Mutations in a minibinder against an RloB domain-containing protein

The starting design was a 63-residue minibinder that lay with its second helix against an RloB domain-containing protein from Actinomadura. All structures and outcomes below were predicted and may not reflect real binding.

Target sequence: MLIVCEGEVTEVEYFEGITRLYRAPTVKVECVGKGRDPLKTVNHALRLRENSEKAARSKRDSFLKIDHVWCVVDVDDHTTLDGALRLAKRNDVHLIVSNPCFEIWLLWHYQDFASQTNRFDLPKKLDGHIPGYSKKKAIPTGFPFGEAEHSAAKKRALCCDPQHDAPCRQGRNPSSNVWLAVEAVRGEGRKP

Starting design: SRIIELLRRIIARLERILERLQELLKKADGEDAKELRGRIRKVKRAIWHHEWALEDAERAAAQ

Binder R41 and R45 hydrogen-bonded to the backbone of a target strand, at V29 and V27. Binder W48, H49 and W52 covered a patch formed by the target's E16, R20, R23 and P25. Salt bridges joined binder R37 to target E8, K44 to E16, E51 to R20, and both E55 and D56 to R23. All mutations were in the binder's second helix, and each variant was built on the best design so far, the current lead.

1. Introducing E to L at position 51 and E to R at position 55 gave much looser predicted binding. The two glutamates had paired with target R20 and R23, and without them no reliable complex emerged. Removing both acids and placing a positive charge near R23 probably spoiled the charge match.

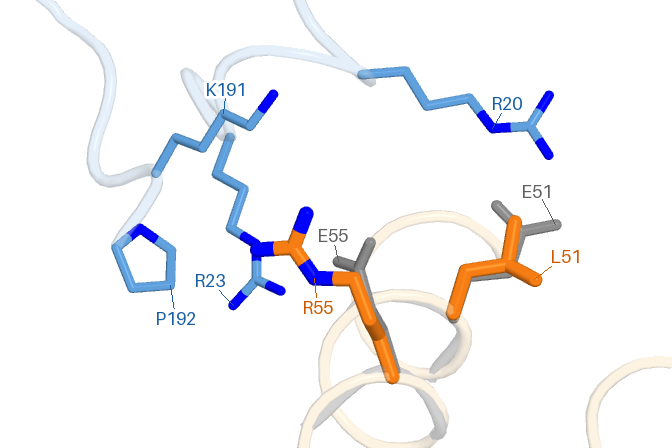
E to L at position 51 and E to R at position 55, overlaid on the earlier pose near target R20 and R23, with old side chains gray, new ones orange and target residues blue. In every panel, a dashed line is a polar contact in that particular model; a bond that most other predictions lack is treated as absent in the text.

2. With R to W at position 41 and H to M at position 49, predicted recognition of the target improved. W41 packed against target K28, replacing the arginine's hydrogen bond to V29. M49 only grazed target P25, where the histidine had packed, and binder R45 lost its bond to V27. The new aromatic packing may have outweighed these losses, though neither mutation was tested alone. Both were carried forward.

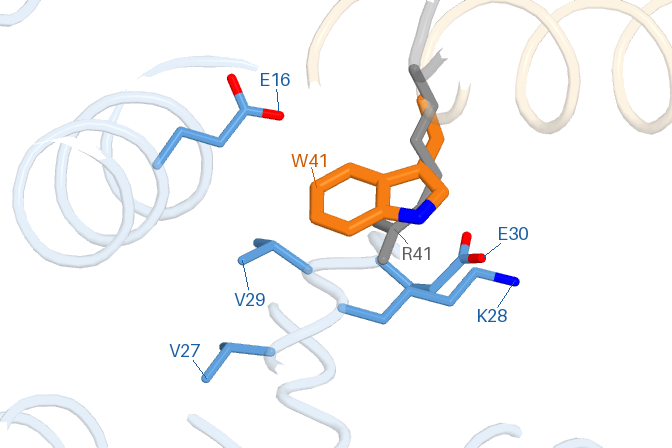
R to W at position 41, beside target V27, K28 and V29.

3. K to Q at position 34 together with W to F at position 41 was a probable improvement. The lysine had made no lasting contact, whereas Q34 hydrogen-bonded to target E30. F41 kept the packing on target K28, and binder R37 now also rested against target C31. Either mutation could have contributed, and the pair became part of the current lead.

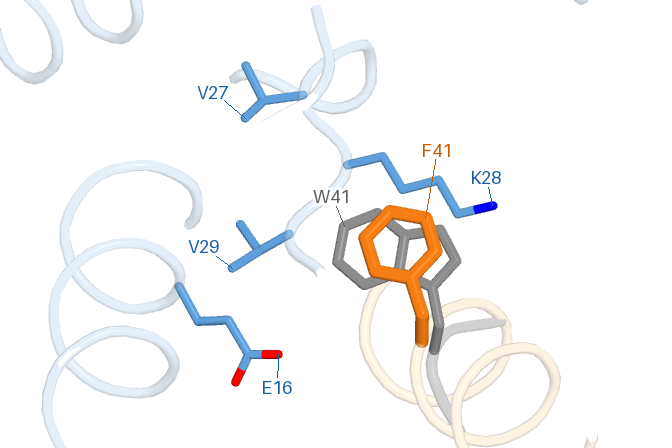
W to F at position 41, beside target V27, K28 and V29.

4. With G to S at position 38, binding was expected to stay about level with the current lead. The glycine had no stable contact and the serine merely brushed target E30, apparently too little to matter. G38 was retained.

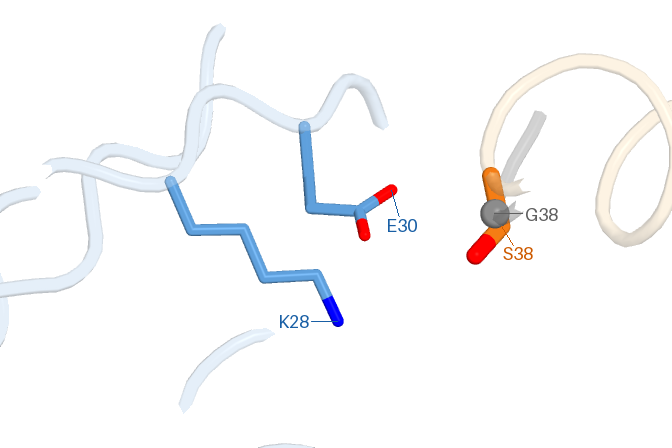
G to S at position 38, near target K28 and E30.

5. Introducing D to N at position 56 greatly loosened predicted binding. D56 had formed a salt bridge with target R23, and the variant could not be placed on the target with confidence. Asparagine is nearly the same size but neutral, which pointed to the charge as the important feature. D56 was retained.

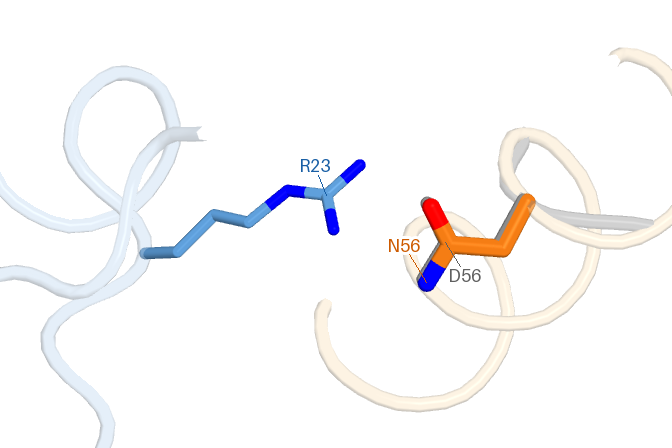
D to N at position 56, overlaid on the earlier pose near target R23.

6. In the variant with E to D at position 31, predicted recognition roughly equalled that of the current lead. Neither acid engaged the target, so shortening the side chain presumably left the interface unaffected. The mutation was not kept.

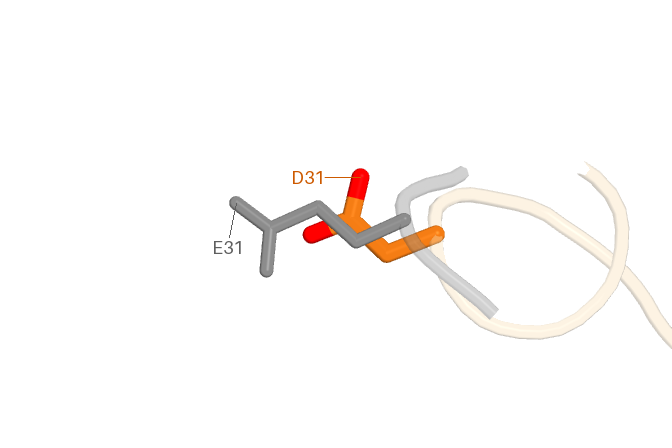
E to D at position 31, with no target residue close enough to be drawn.

7. F to L at position 41 with W to V at position 52 was a probable severe impairment. F41 had packed on target K28, while W52 had lain across target R20, R23 and P25 and hydrogen-bonded to the R20 backbone. No credible docking remained, perhaps because the smaller aliphatic side chains could not cover the same surface. Both aromatics stayed.

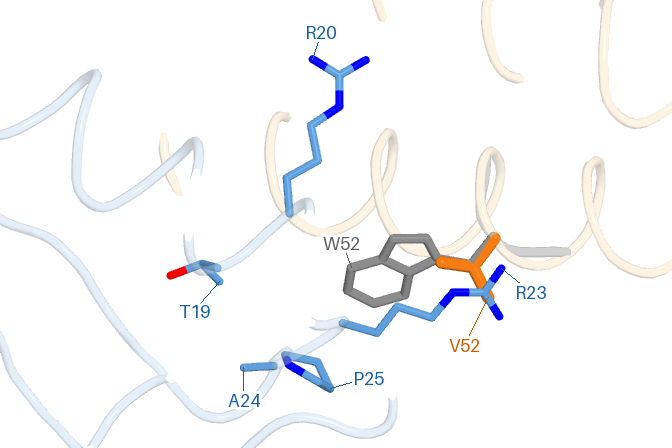
W to V at position 52, overlaid on the earlier pose near target R20, R23 and P25.

8. With A to S at position 46, binding was expected to remain about the same. Neither residue made steady contact with the target, so the added hydroxyl had no evident partner there. The current lead was unchanged.

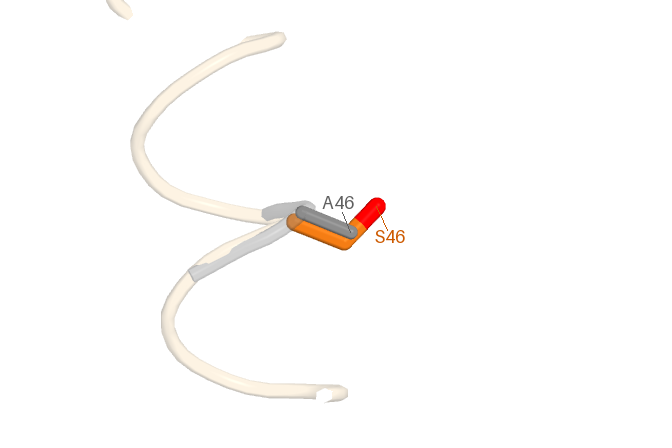
A to S at position 46, with no target residue close enough to be drawn.

9. Introducing R to H at position 37 and K to N at position 42 tightened predicted binding. H37 exchanged the salt bridge with target E8 for a hydrogen bond and packing, and stayed against C31. N42 lightly touched target K28, where the lysine had made no steady contact. Binder Q34 gained packing and a backbone hydrogen bond at target V32, and R45 recovered its bond to V27. The helix seemed to fit the strand better, and both mutations were adopted.

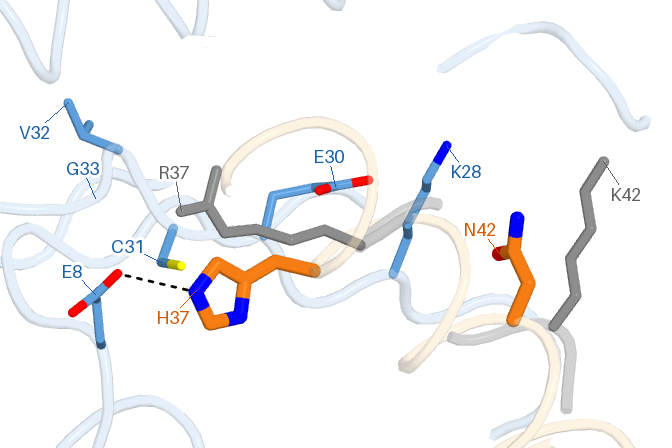
R to H at position 37 and K to N at position 42, near target E8, K28 and C31.

10. With Q to W at position 34 and E to H at position 51, predicted recognition was far poorer than in the current lead. Q34 had bonded to the target's V32 backbone and packed on its V32 and H44, and E51 had paired with target R20. The variant found no dependable binding position. Added bulk, the lost salt bridge or both could have been responsible, and it was discarded.

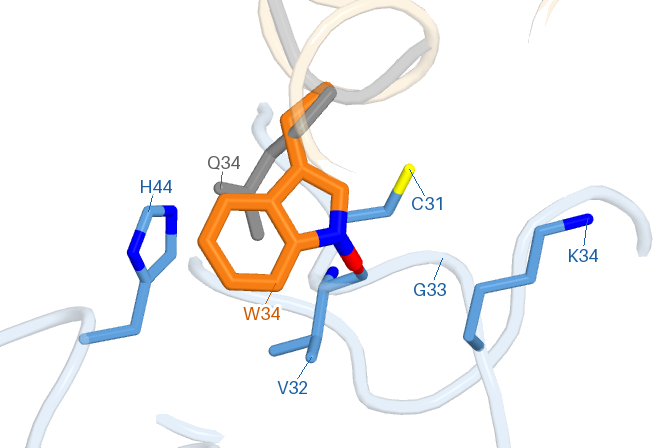
Q to W at position 34, near target V32 and H44.

11. R to F at position 45 with W to L at position 52 was a probable major setback. R45 had hydrogen-bonded to the target backbone at P25 and V27, which a phenylalanine side chain cannot do. Leucine likewise lacks the broad ring and hydrogen-bond donor that W52 had presented to target R20, R23 and P25. The predicted placement became unreliable, and neither mutation was kept.

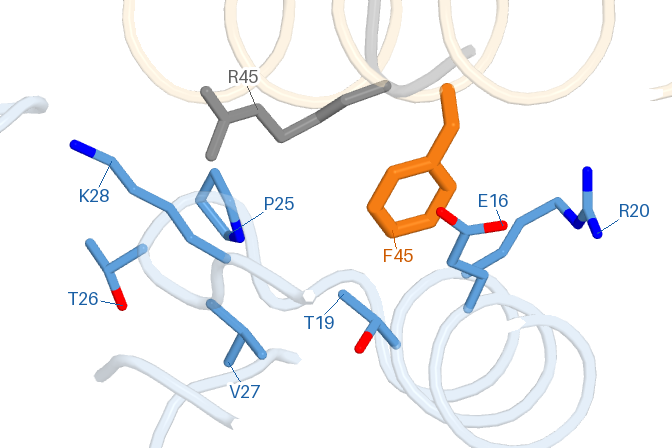
R to F at position 45, near target P25, T26 and V27.

12. With Q to R at position 34 and R to Q at position 45, binding was expected to decrease. R34 kept none of the glutamine's contacts with target V32 and H44. The shorter Q45 still bonded to the target's P25 backbone but no longer to V27. Binder H37 and F41 also lost packing on target E8 and V27, respectively, suggesting a looser fit along the strand. The current lead stood.

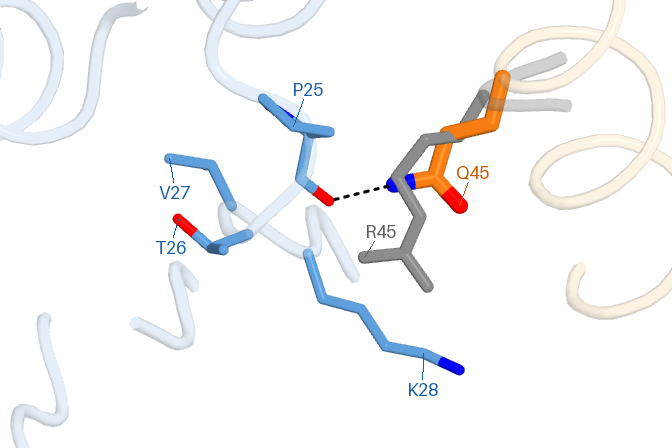
R to Q at position 45, near target P25 and V27.

13. Introducing D to H at position 56 gave much weaker predicted binding, with no well-defined complex. Like asparagine, histidine offered no negative charge to target R23, reinforcing the inference that this salt bridge mattered. D56 again stayed.

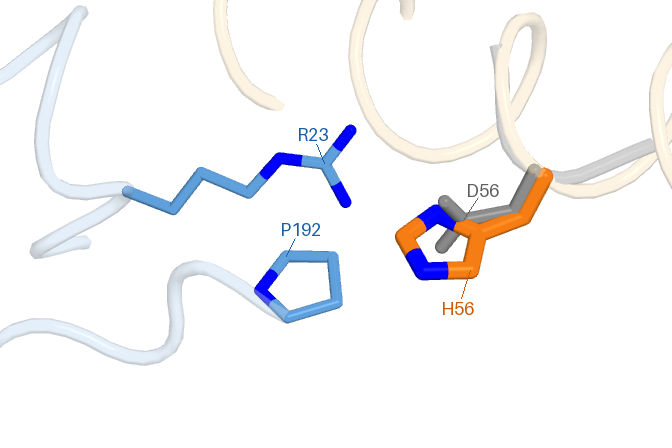
D to H at position 56, overlaid on the earlier pose near target R23.

14. In the variant with E to K at position 55, predicted recognition fell far below that of the current lead. An acid paired with target R23 became a base likely to repel it, and the docking turned uncertain. The mutation was dropped, and it suggested that charge reversal here could alone have explained variant 1.

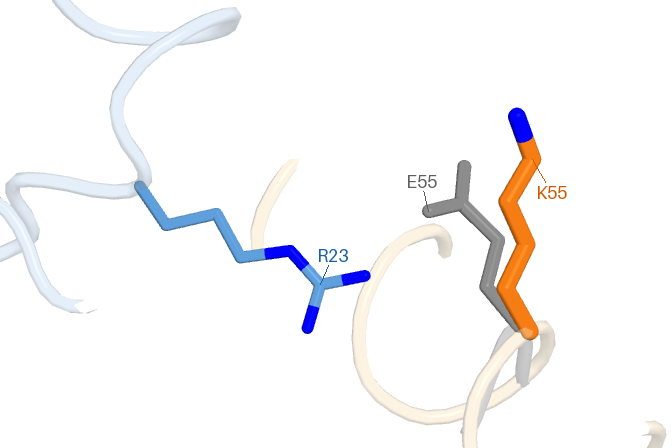
E to K at position 55, overlaid on the earlier pose near target R23.

15. K to E at position 44 was a probable large impairment. Binder K44 had both packed against target E16 and formed a salt bridge with it. Glutamate would set two negative charges together, a likely reason that no convincing complex formed. K44 was retained.

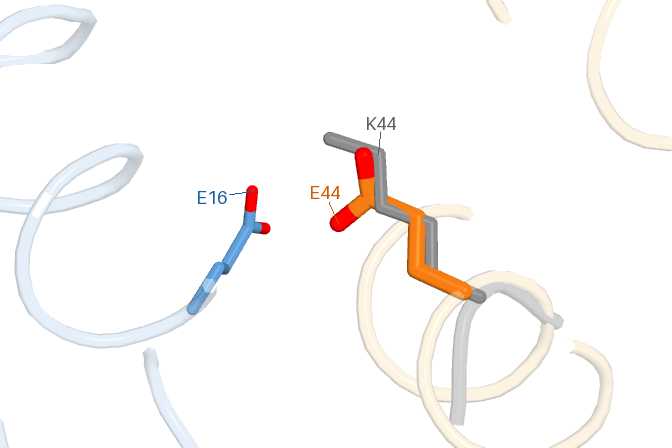
K to E at position 44, overlaid on the earlier pose near target E16.

16. With W to D at position 52 and D to E at position 56, binding was expected to decrease sharply. The variant had no trustworthy placement, even though both new residues were acids near target R23. Charge evidently did not make up for the lost tryptophan packing on target R20, R23 and P25, although the longer acid at position 56 may also have fitted poorly. Neither mutation was kept.

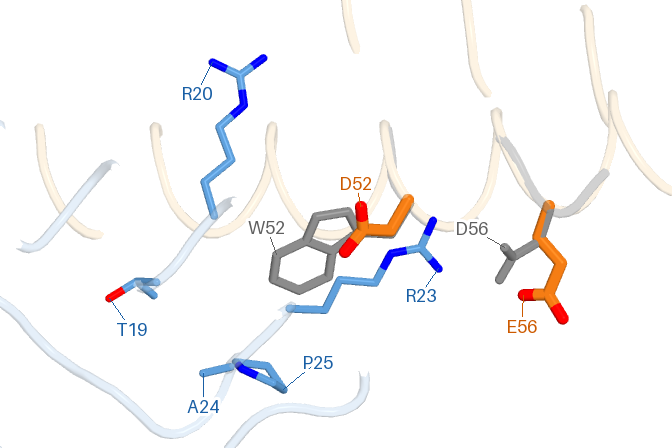
W to D at position 52 and D to E at position 56, overlaid on the earlier pose near target R20, R23 and P25.

17. Introducing F to W at position 41 tightened predicted binding. By this stage F41 packed on target E16, V27, K28 and V29. Tryptophan kept these contacts, reached V12 and T19 on the target helix, and hydrogen-bonded to the V27 backbone. Its larger ring and NH group apparently outweighed binder W52 losing contact with target R20, and the mutation was adopted. This hinted that Q34 had driven the gain in variant 3, although neighbouring residues had since changed.

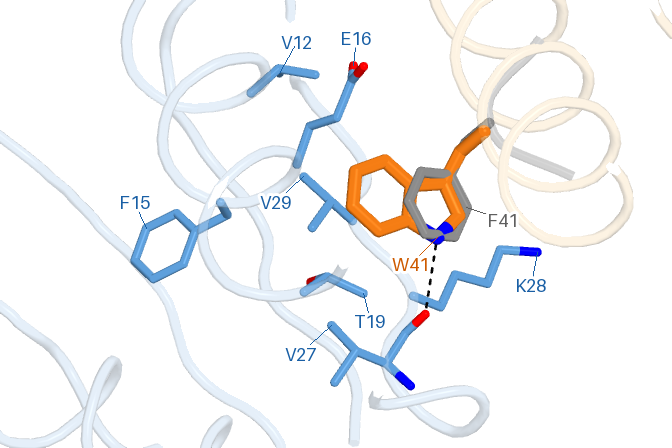
F to W at position 41, among target V12, E16, T19, V27, K28 and V29.

Variant 17 was the best design overall, with a confidently modelled interface and far better predicted binding than the start. It differed from the starting design at Q34, H37, W41, N42 and M49.

Final design: SRIIELLRRIIARLERILERLQELLKKADGEDAQELHGRIWNVKRAIWMHEWALEDAERAAAQ

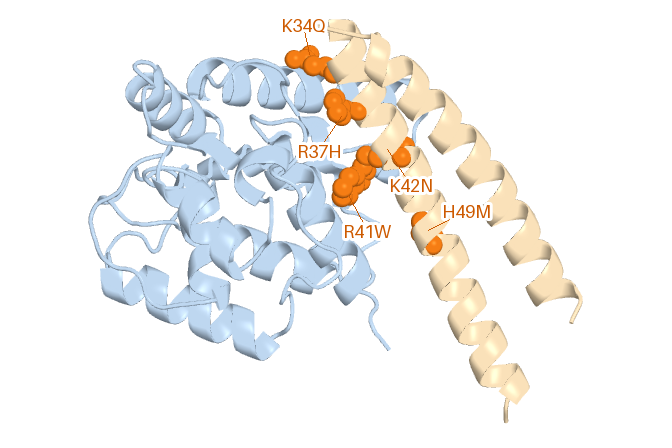
The final complex, with the target pale blue, the binder pale orange and side chains that differ from the start as orange spheres.

Against this target, the predictions favored a helix combining aromatic packing, backbone hydrogen bonds and matched charges. Tryptophan at binder position 41 spanned the target's helix and strand, while W48 and W52 covered the surface from target E16 to P25. Binder Q34, H37 and R45 supplied hydrogen bonds to the target's V32 backbone, E8, and P25 and V27 backbone, respectively. Lysine was favored at position 44, opposite target E16, and acids at 51, 55 and 56, opposite target R20 and R23. The evidence for positions 34, 37, 45, 51 and 52 came only from paired mutations, and position 48 was never varied.

The predictions argued against reversing the charge at binder position 44 or 55, neutralizing position 56 and, less directly, shrinking W52 or replacing R45. Small substitutions at positions 31, 38 and 46, which had little or no target contact, made little difference.